Side-chain changes in a minibinder against a DNA-binding protein

The target is a DNA-binding protein, or possibly one domain of it: MSGRRTAWNRASTNETGTGTAISDAAAAARQVEATRLLLGRGASELPQRPWLHEQQPPSAGDLIQHLLWRANGSGASVDASDVQAGLTLISAAREEMNGLETALLFLARAEGLTWPQISQSLGLRSAQAAQQRFDRLSGRPEAD

The starting minibinder has 64 residues: SVDLKKIEEFLEKHKGINSPVFRKLYDLFRIYERAEEKGKNPNKEENDEVLQIAFEEAKRYLQQ

The two are predicted to dock like this:
Amino acid sequence: MSGRRTAWNRASTNETGTGTAISDAAAAARQVEATRLLLGRGASELPQRPWLHEQQPPSAGDLIQHLLWRANGSGASVDASDVQAGLTLISAAREEMNGLETALLFLARAEGLTWPQISQSLGLRSAQAAQQRFDRLSGRPEAD
Amino acid sequence: SVDLKKIEEFLEKHKGINSPVFRKLYDLFRIYERAEEKGKNPNKEENDEVLQIAFEEAKRYLQQ
Repeated sequence: MSGRRTAWNRASTNETGTGTAISDAAAAARQVEATRLLLGRGASELPQRPWLHEQQPPSAGDLIQHLLWRANGSGASVDASDVQAGLTLISAAREEMNGLETALLFLARAEGLTWPQISQSLGLRSAQAAQQRFDRLSGRPEAD
Repeated sequence: SVDLKKIEEFLEKHKGINSPVFRKLYDLFRIYERAEEKGKNPNKEENDEVLQIAFEEAKRYLQQ
């Protein structure tokens, strides 16, 4: 029963991009704090997703959805700190979706789907567009 | 080619990291592993490269 446990804690981060260096480490710290705040406001009671390790918090997307559910009057009220925490997590939620799309395209290729089939499913204009999208998401250099 | 044992050991060693970068590497690793188990890994050369890039990205994430 190898390696199925995937509990990950946030690693210490330094600046990760030269063009966006002004807040990368500070942004990571704010994301950790935003997660802790929302967990303390009720999100810790969300049912564990079967694809999350028991030590992982809810995804950023789930935390934002729970906050909005609270805000529509269905749960405990929200304040400005809650809203700022939700906004802080938007970039994390975008990165989560990018990772999911990358993994899904990888799976499609592993299952033998062709670029035309993938293009049709993604609603893209051509097989080449689908391949270029996968190359961008995965970091793969495009061959000429 | 990609070294699956090395990636598995890396993921196990860092299983506490909560990051989309690591979640992506884990998903890709498991998908690749399943394809190898089935004996059907179409586009293997392409997938080797993508998996290796994700592994290098996760290593860089730790050095930051």

Every structure and outcome described here is a computational prediction, and none has been measured.

The first candidate makes two changes to the binder, E8A and I31M. Glu8, in helix 1, has no lasting contact, while Ile31, in helix 2, rests against target Ala103, Phe106 and Leu107. The predicted effect is strongly negative, and the starting design remains the current lead. No reliable binding arrangement emerges. Methionine may fit this hydrophobic patch poorly, but neither change is tested alone.

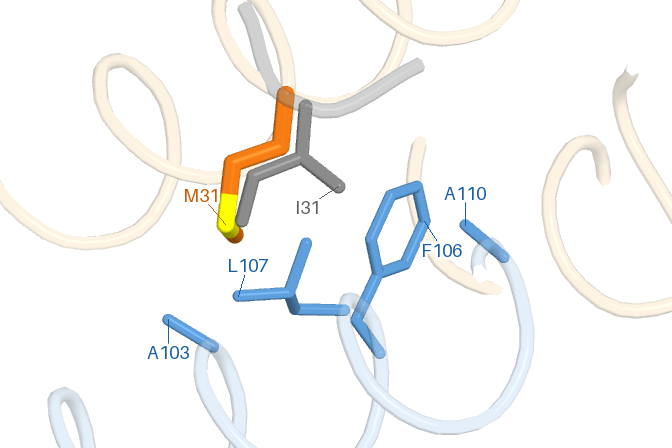
I31M near target Ala103, Phe106 and Leu107, with the old side chain gray, the new one orange and target residues blue. Each close-up shows one of several predicted models, with close polar atoms joined by dashes; the description keeps to bonds found in a majority of the models.

I17Y replaces a loop isoleucine that has no consistent partner. The predicted effect is positive, and this candidate becomes the current lead. Tyr17 makes a backbone hydrogen bond to target Gln56, and the binder shifts, bringing its Lys15 to target His53 and its Arg23 to the backbone of target Pro57. The benefit may come from repositioning more than from the aromatic ring itself.

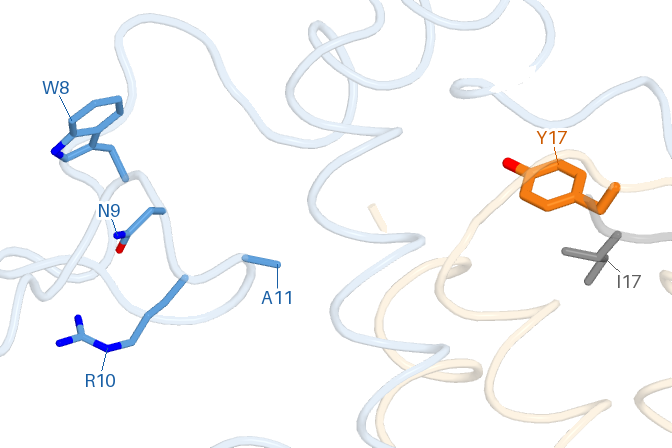
I17Y with target Trp8, Asn9, Arg10 and Ala11.

K40L changes a loop lysine that grazes target Ala110. Here the predicted effect is negative. Leucine makes the same marginal contact, while binder Arg23 loses its bonds to target Pro57 and Glu96, suggesting an indirect cost.

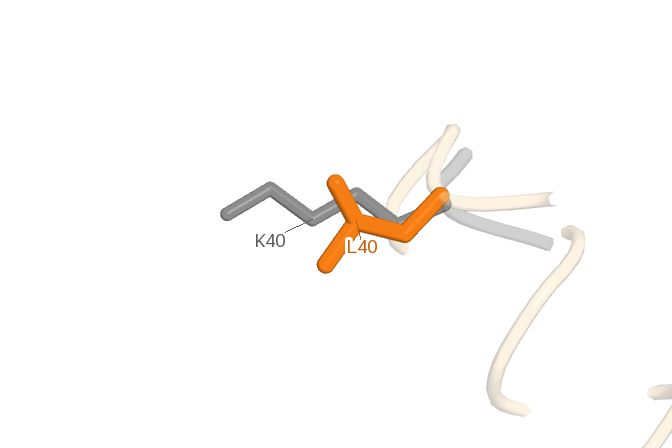
K40L, with no target residue close enough to draw.

The next candidate pairs P42W with Q64R. Loop residue Pro42 touches target Ala110, and terminal Gln64 hydrogen-bonds to target Asp24. Together they have a negative predicted effect. Trp42 additionally reaches target Phe106, but Arg64 only brushes target Asp24, and binder Asn43 loses its hydrogen bonds to target Arg109. The added hydrophobic contact may not repay the polar losses.

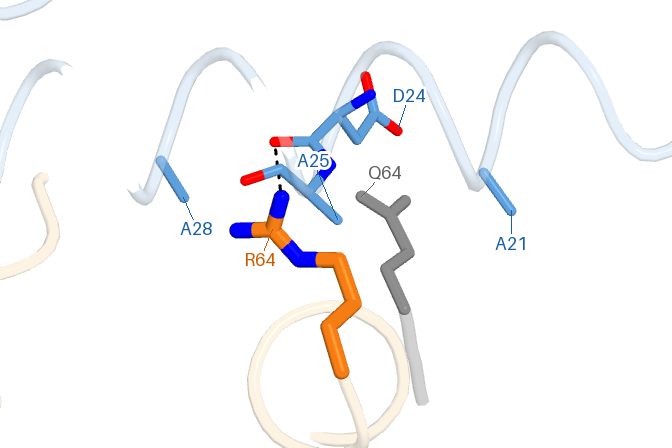
Q64R near target Ala21, Asp24 and Ala28.

L28G removes a helix 2 side chain that lies against target Ala103 and Phe106. Its predicted effect is negative. Glycine scarcely reaches that phenylalanine, and the binder shifts. Lost hydrophobic packing and glycine's weak preference for helices could both contribute.

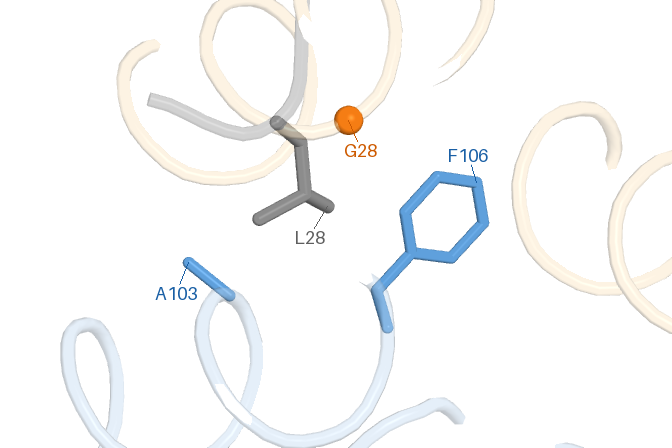
L28G beside target Ala103 and Phe106.

E46D shortens a helix 3 glutamate that forms salt bridges with target Arg109 and Arg140 and touches target Phe134. The predicted effect is large and negative. Of these partners, aspartate keeps only Arg140. Since the charge is unchanged, reach probably matters.

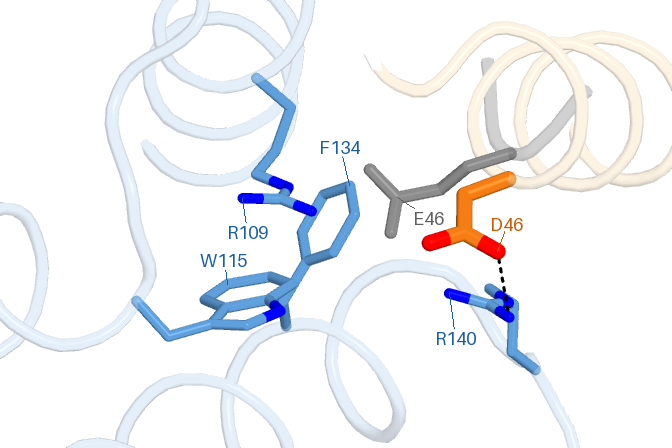
E46D among target Arg109, Phe134 and Arg140.

Another candidate combines K40L with E46T, replacing the lysine near target Ala110 and the same bridging glutamate. The combined predicted effect is negative. The binder shifts, Leu40 has no stable partner, and Thr46 touches target Arg140 without a salt bridge. Lost charge pairing is a plausible cost, though the contacts do not explain why this pair fares less badly than E46D.

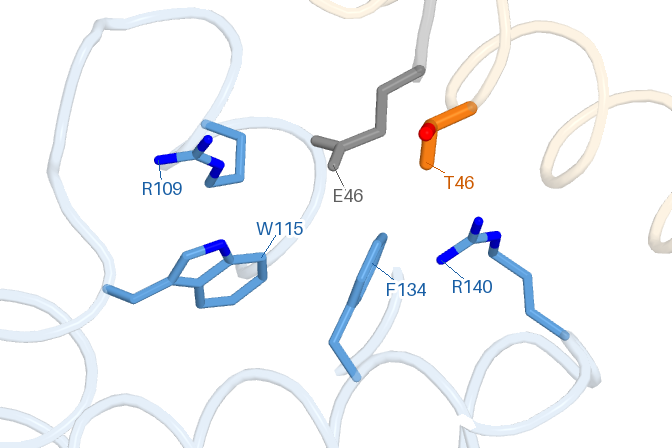
E46T among target Arg109, Phe134 and Arg140.

N18P and E49Q come next. Loop residue Asn18 touches target Pro57, and Glu49, in helix 3, forms a salt bridge with target Arg140. The pair has a positive predicted effect, so both join Tyr17 in the current lead. Pro18 adds contact with target Val32, Gln49 hydrogen-bonds to target Arg140, and binder Lys15, Phe22 and Arg23 all engage target Gln56. Proline may stiffen the loop in a useful shape, although either change could be responsible.

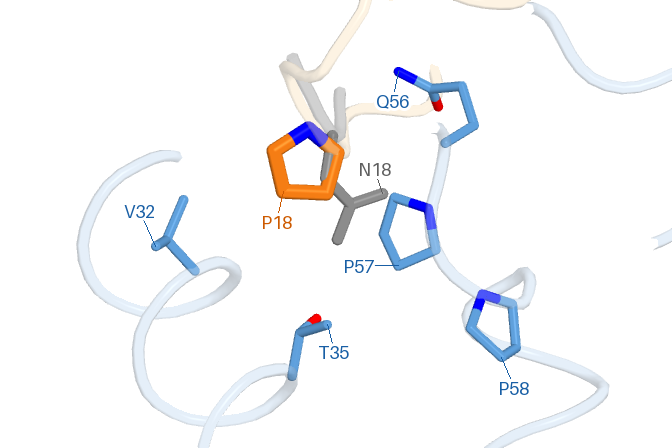
N18P near target Val32, Gln56 and Pro57.

N47V and V50I both alter helix 3, where Asn47 touches target Phe106 and Val50 sits among target Phe106, Phe134, Ser138 and Arg140. Their predicted effect is negative. Val47 additionally reaches target Arg109 and Ala110, and Ile50 keeps the same partners, but binder Glu46 loses target Phe134. The new side chains may crowd this region.

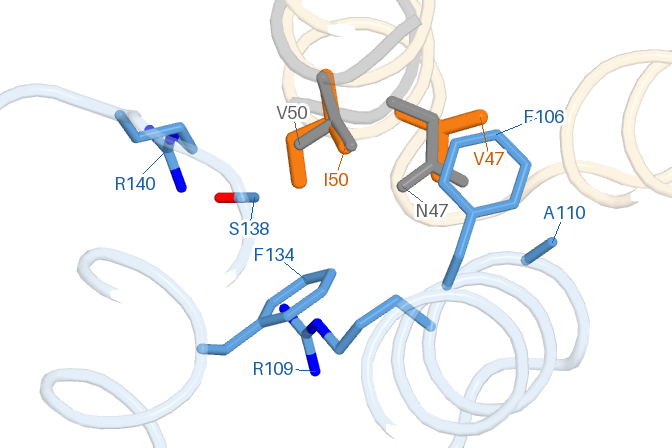
N47V and V50I with target Phe106, Arg109, Phe134 and Arg140.

Y17K and L51M replace the loop tyrosine bonded to target Gln56 and a helix 3 leucine that skims target Phe106. The predicted effect is essentially neutral, and neither is kept. Lys17 preserves the backbone hydrogen bond, and Met51 settles against the phenylalanine. That bond apparently does not require tyrosine.

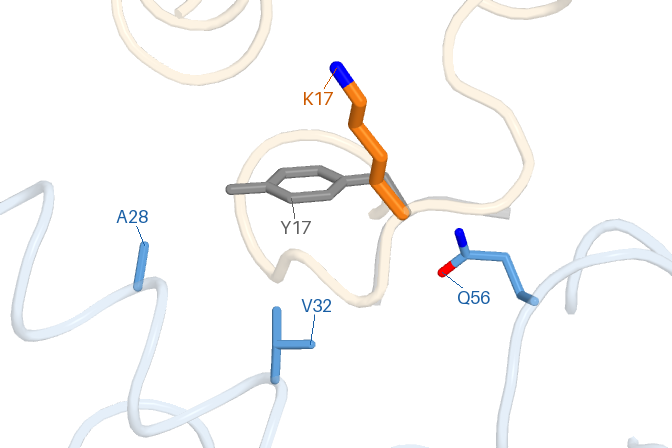
Y17K near target Ala28, Val32 and Gln56.

I31V trims the isoleucine on target Ala103, Phe106 and Leu107, while R60T replaces a helix 3 arginine paired with target Asp24. A strongly negative predicted effect follows. Val31 no longer reaches target Ala103, and Thr60 makes no lasting contact. Poorer packing, the missing salt bridge or both could account for it.

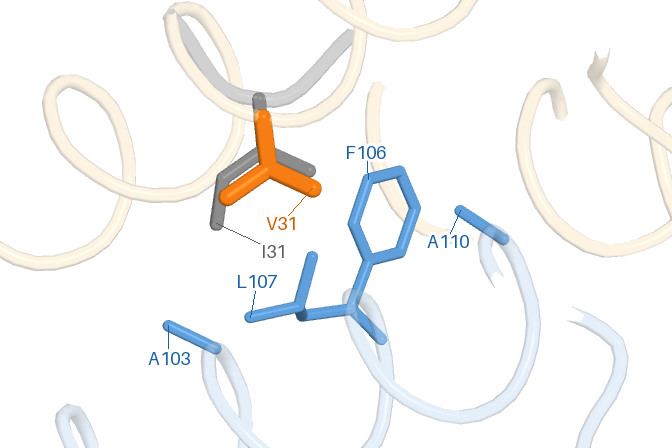
I31V beside target Ala103, Phe106 and Leu107.

G16W and E46W replace a loop glycine lightly touching target Gln55, Gln56 and Pro57, and the glutamate between target Arg109 and Arg140. The predicted effect is strongly negative. The binder can no longer be placed reliably. Tryptophan cannot form salt bridges and might also restrict the loop, but the two costs cannot be separated.

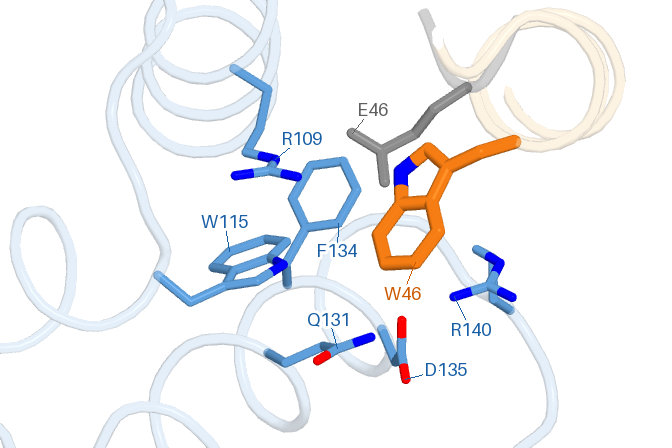
E46W among target Arg109, Trp115, Phe134 and Arg140.

F22K changes a helix 2 phenylalanine resting on target His53 and Gln56. This has a negative predicted effect. Lysine only grazes the glutamine, and binder Arg23 loses its hydrogen bonds to target Gln56 and Pro57. The ring probably helps seat its neighbor against this target loop.

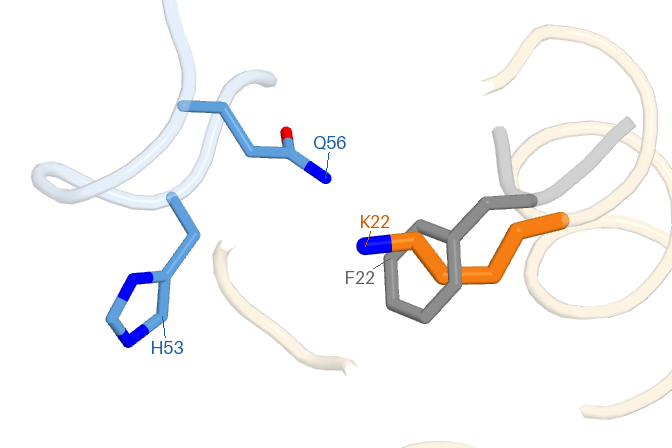
F22K beside target His53 and Gln56.

R23F replaces that helix 2 arginine, which hydrogen-bonds to target Gln56 and the Pro57 backbone and forms a salt bridge with target Glu96. The predicted effect is negative by a wide margin. Phe23 still touches the glutamine but cannot supply these polar bonds, which likely explains the loss.

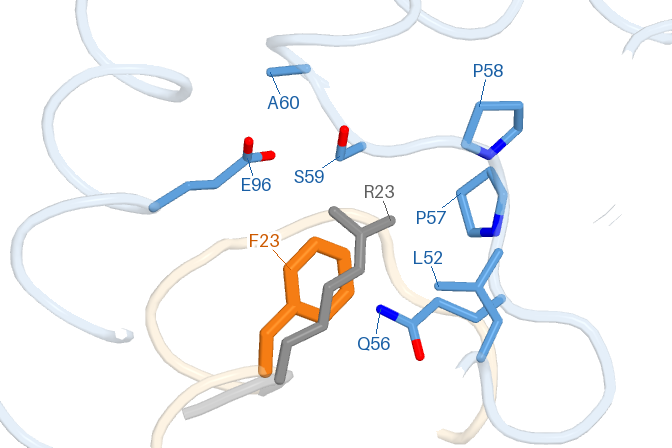
R23F near target Gln56, Pro57 and Glu96.

L11T and N41Q alter helix 1 residue Leu11, which brushes target His53, and loop residue Asn41, which brushes target Ala110. Their predicted effect is strongly negative. Neither replacement holds a contact, and binder Tyr17, Phe22 and Arg23 lose interactions with target Gln56. The original residues may support the binder's shape, since their direct contacts seem too slight to explain the result.

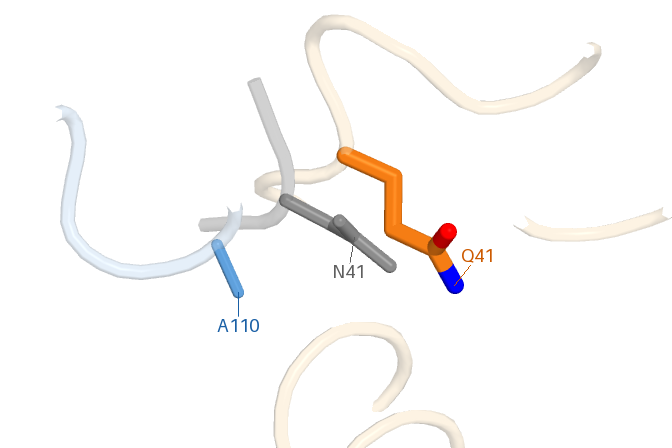
N41Q beside target Ala110.

L28I swaps the leucine on target Ala103 and Phe106 for its isomer. The change has a large negative predicted effect. Ile28 keeps both partners, but binder Ile31 loses target Ala103, and binder Phe22 and Arg23 lose interactions with target Gln56. Branching nearer the backbone may disturb helix 2, though the contacts leave unclear why this costs more than glycine.

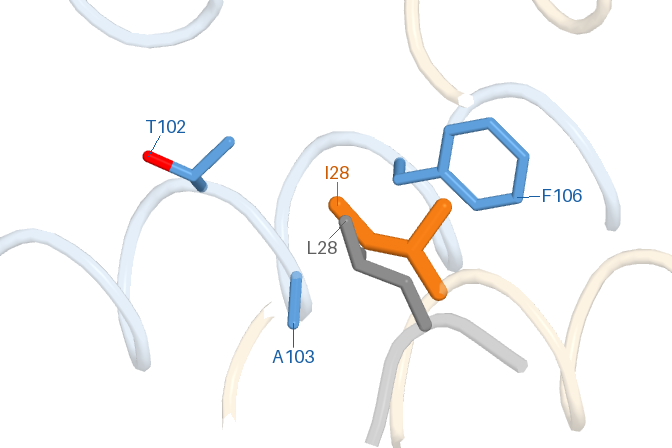
L28I beside target Thr102, Ala103 and Phe106.

K15V changes a loop lysine that touches target His53 and Gln55 and makes a backbone hydrogen bond to target Gln56. The predicted effect is strongly positive, making this candidate the current lead. Val15 nestles against target His53 and Gln56, and binder Arg23 gains packing with target Glu96, although binder Tyr17 and Phe22 lose their contacts with target Gln56, and binder Pro18 leaves target Pro57. A compact nonpolar side chain may let the loops fit together better.

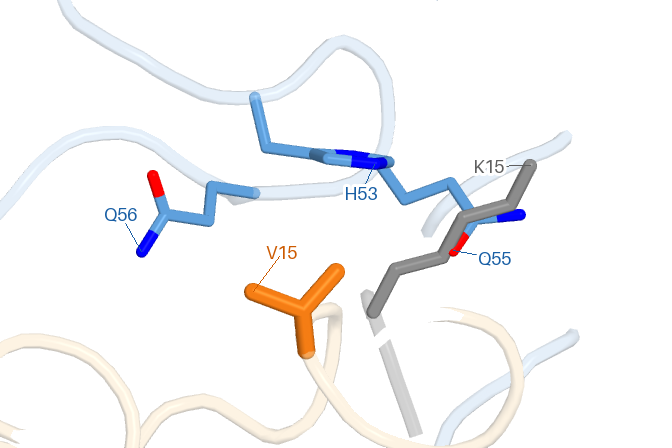
K15V near target His53, Gln55 and Gln56, with the old binder laid onto the new pose.

The best design overall carries K15V, I17Y, N18P and E49Q, and is predicted to be far better than the start, with a confidently modelled interface: SVDLKKIEEFLEKHVGYPSPVFRKLYDLFRIYERAEEKGKNPNKEENDQVLQIAFEEAKRYLQQ

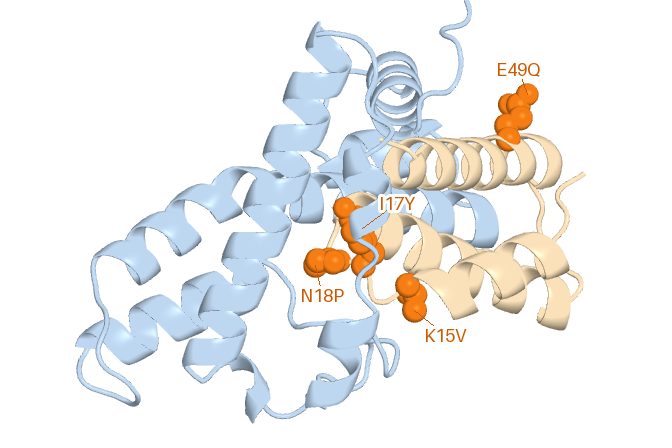
The final complex, with the target pale blue, the binder pale orange and changed side chains as orange spheres.

Against this target, the predictions favor a closely fitted hydrophobic center, with binder Leu28 and Ile31 on the patch around target Ala103 and Phe106, and binder Val50 beside target Phe134. Long charged side chains flank it: binder Arg23 reaches target Glu96 and the nearby loop backbone, and binder Glu46 spans target Arg109 and Arg140. They also favor a compact nonpolar residue at binder position 15, phenylalanine over lysine at 22, and Pro18 together with Gln49. Tyrosine improves on isoleucine at 17, though its ring may be dispensable.

The predictions disfavor shortening Glu46, removing the polar bonds of Arg23, or reshaping Leu28 in the binder. Even a conservative change can be costly at such positions, and extra hydrophobic contact does not by itself improve predicted binding.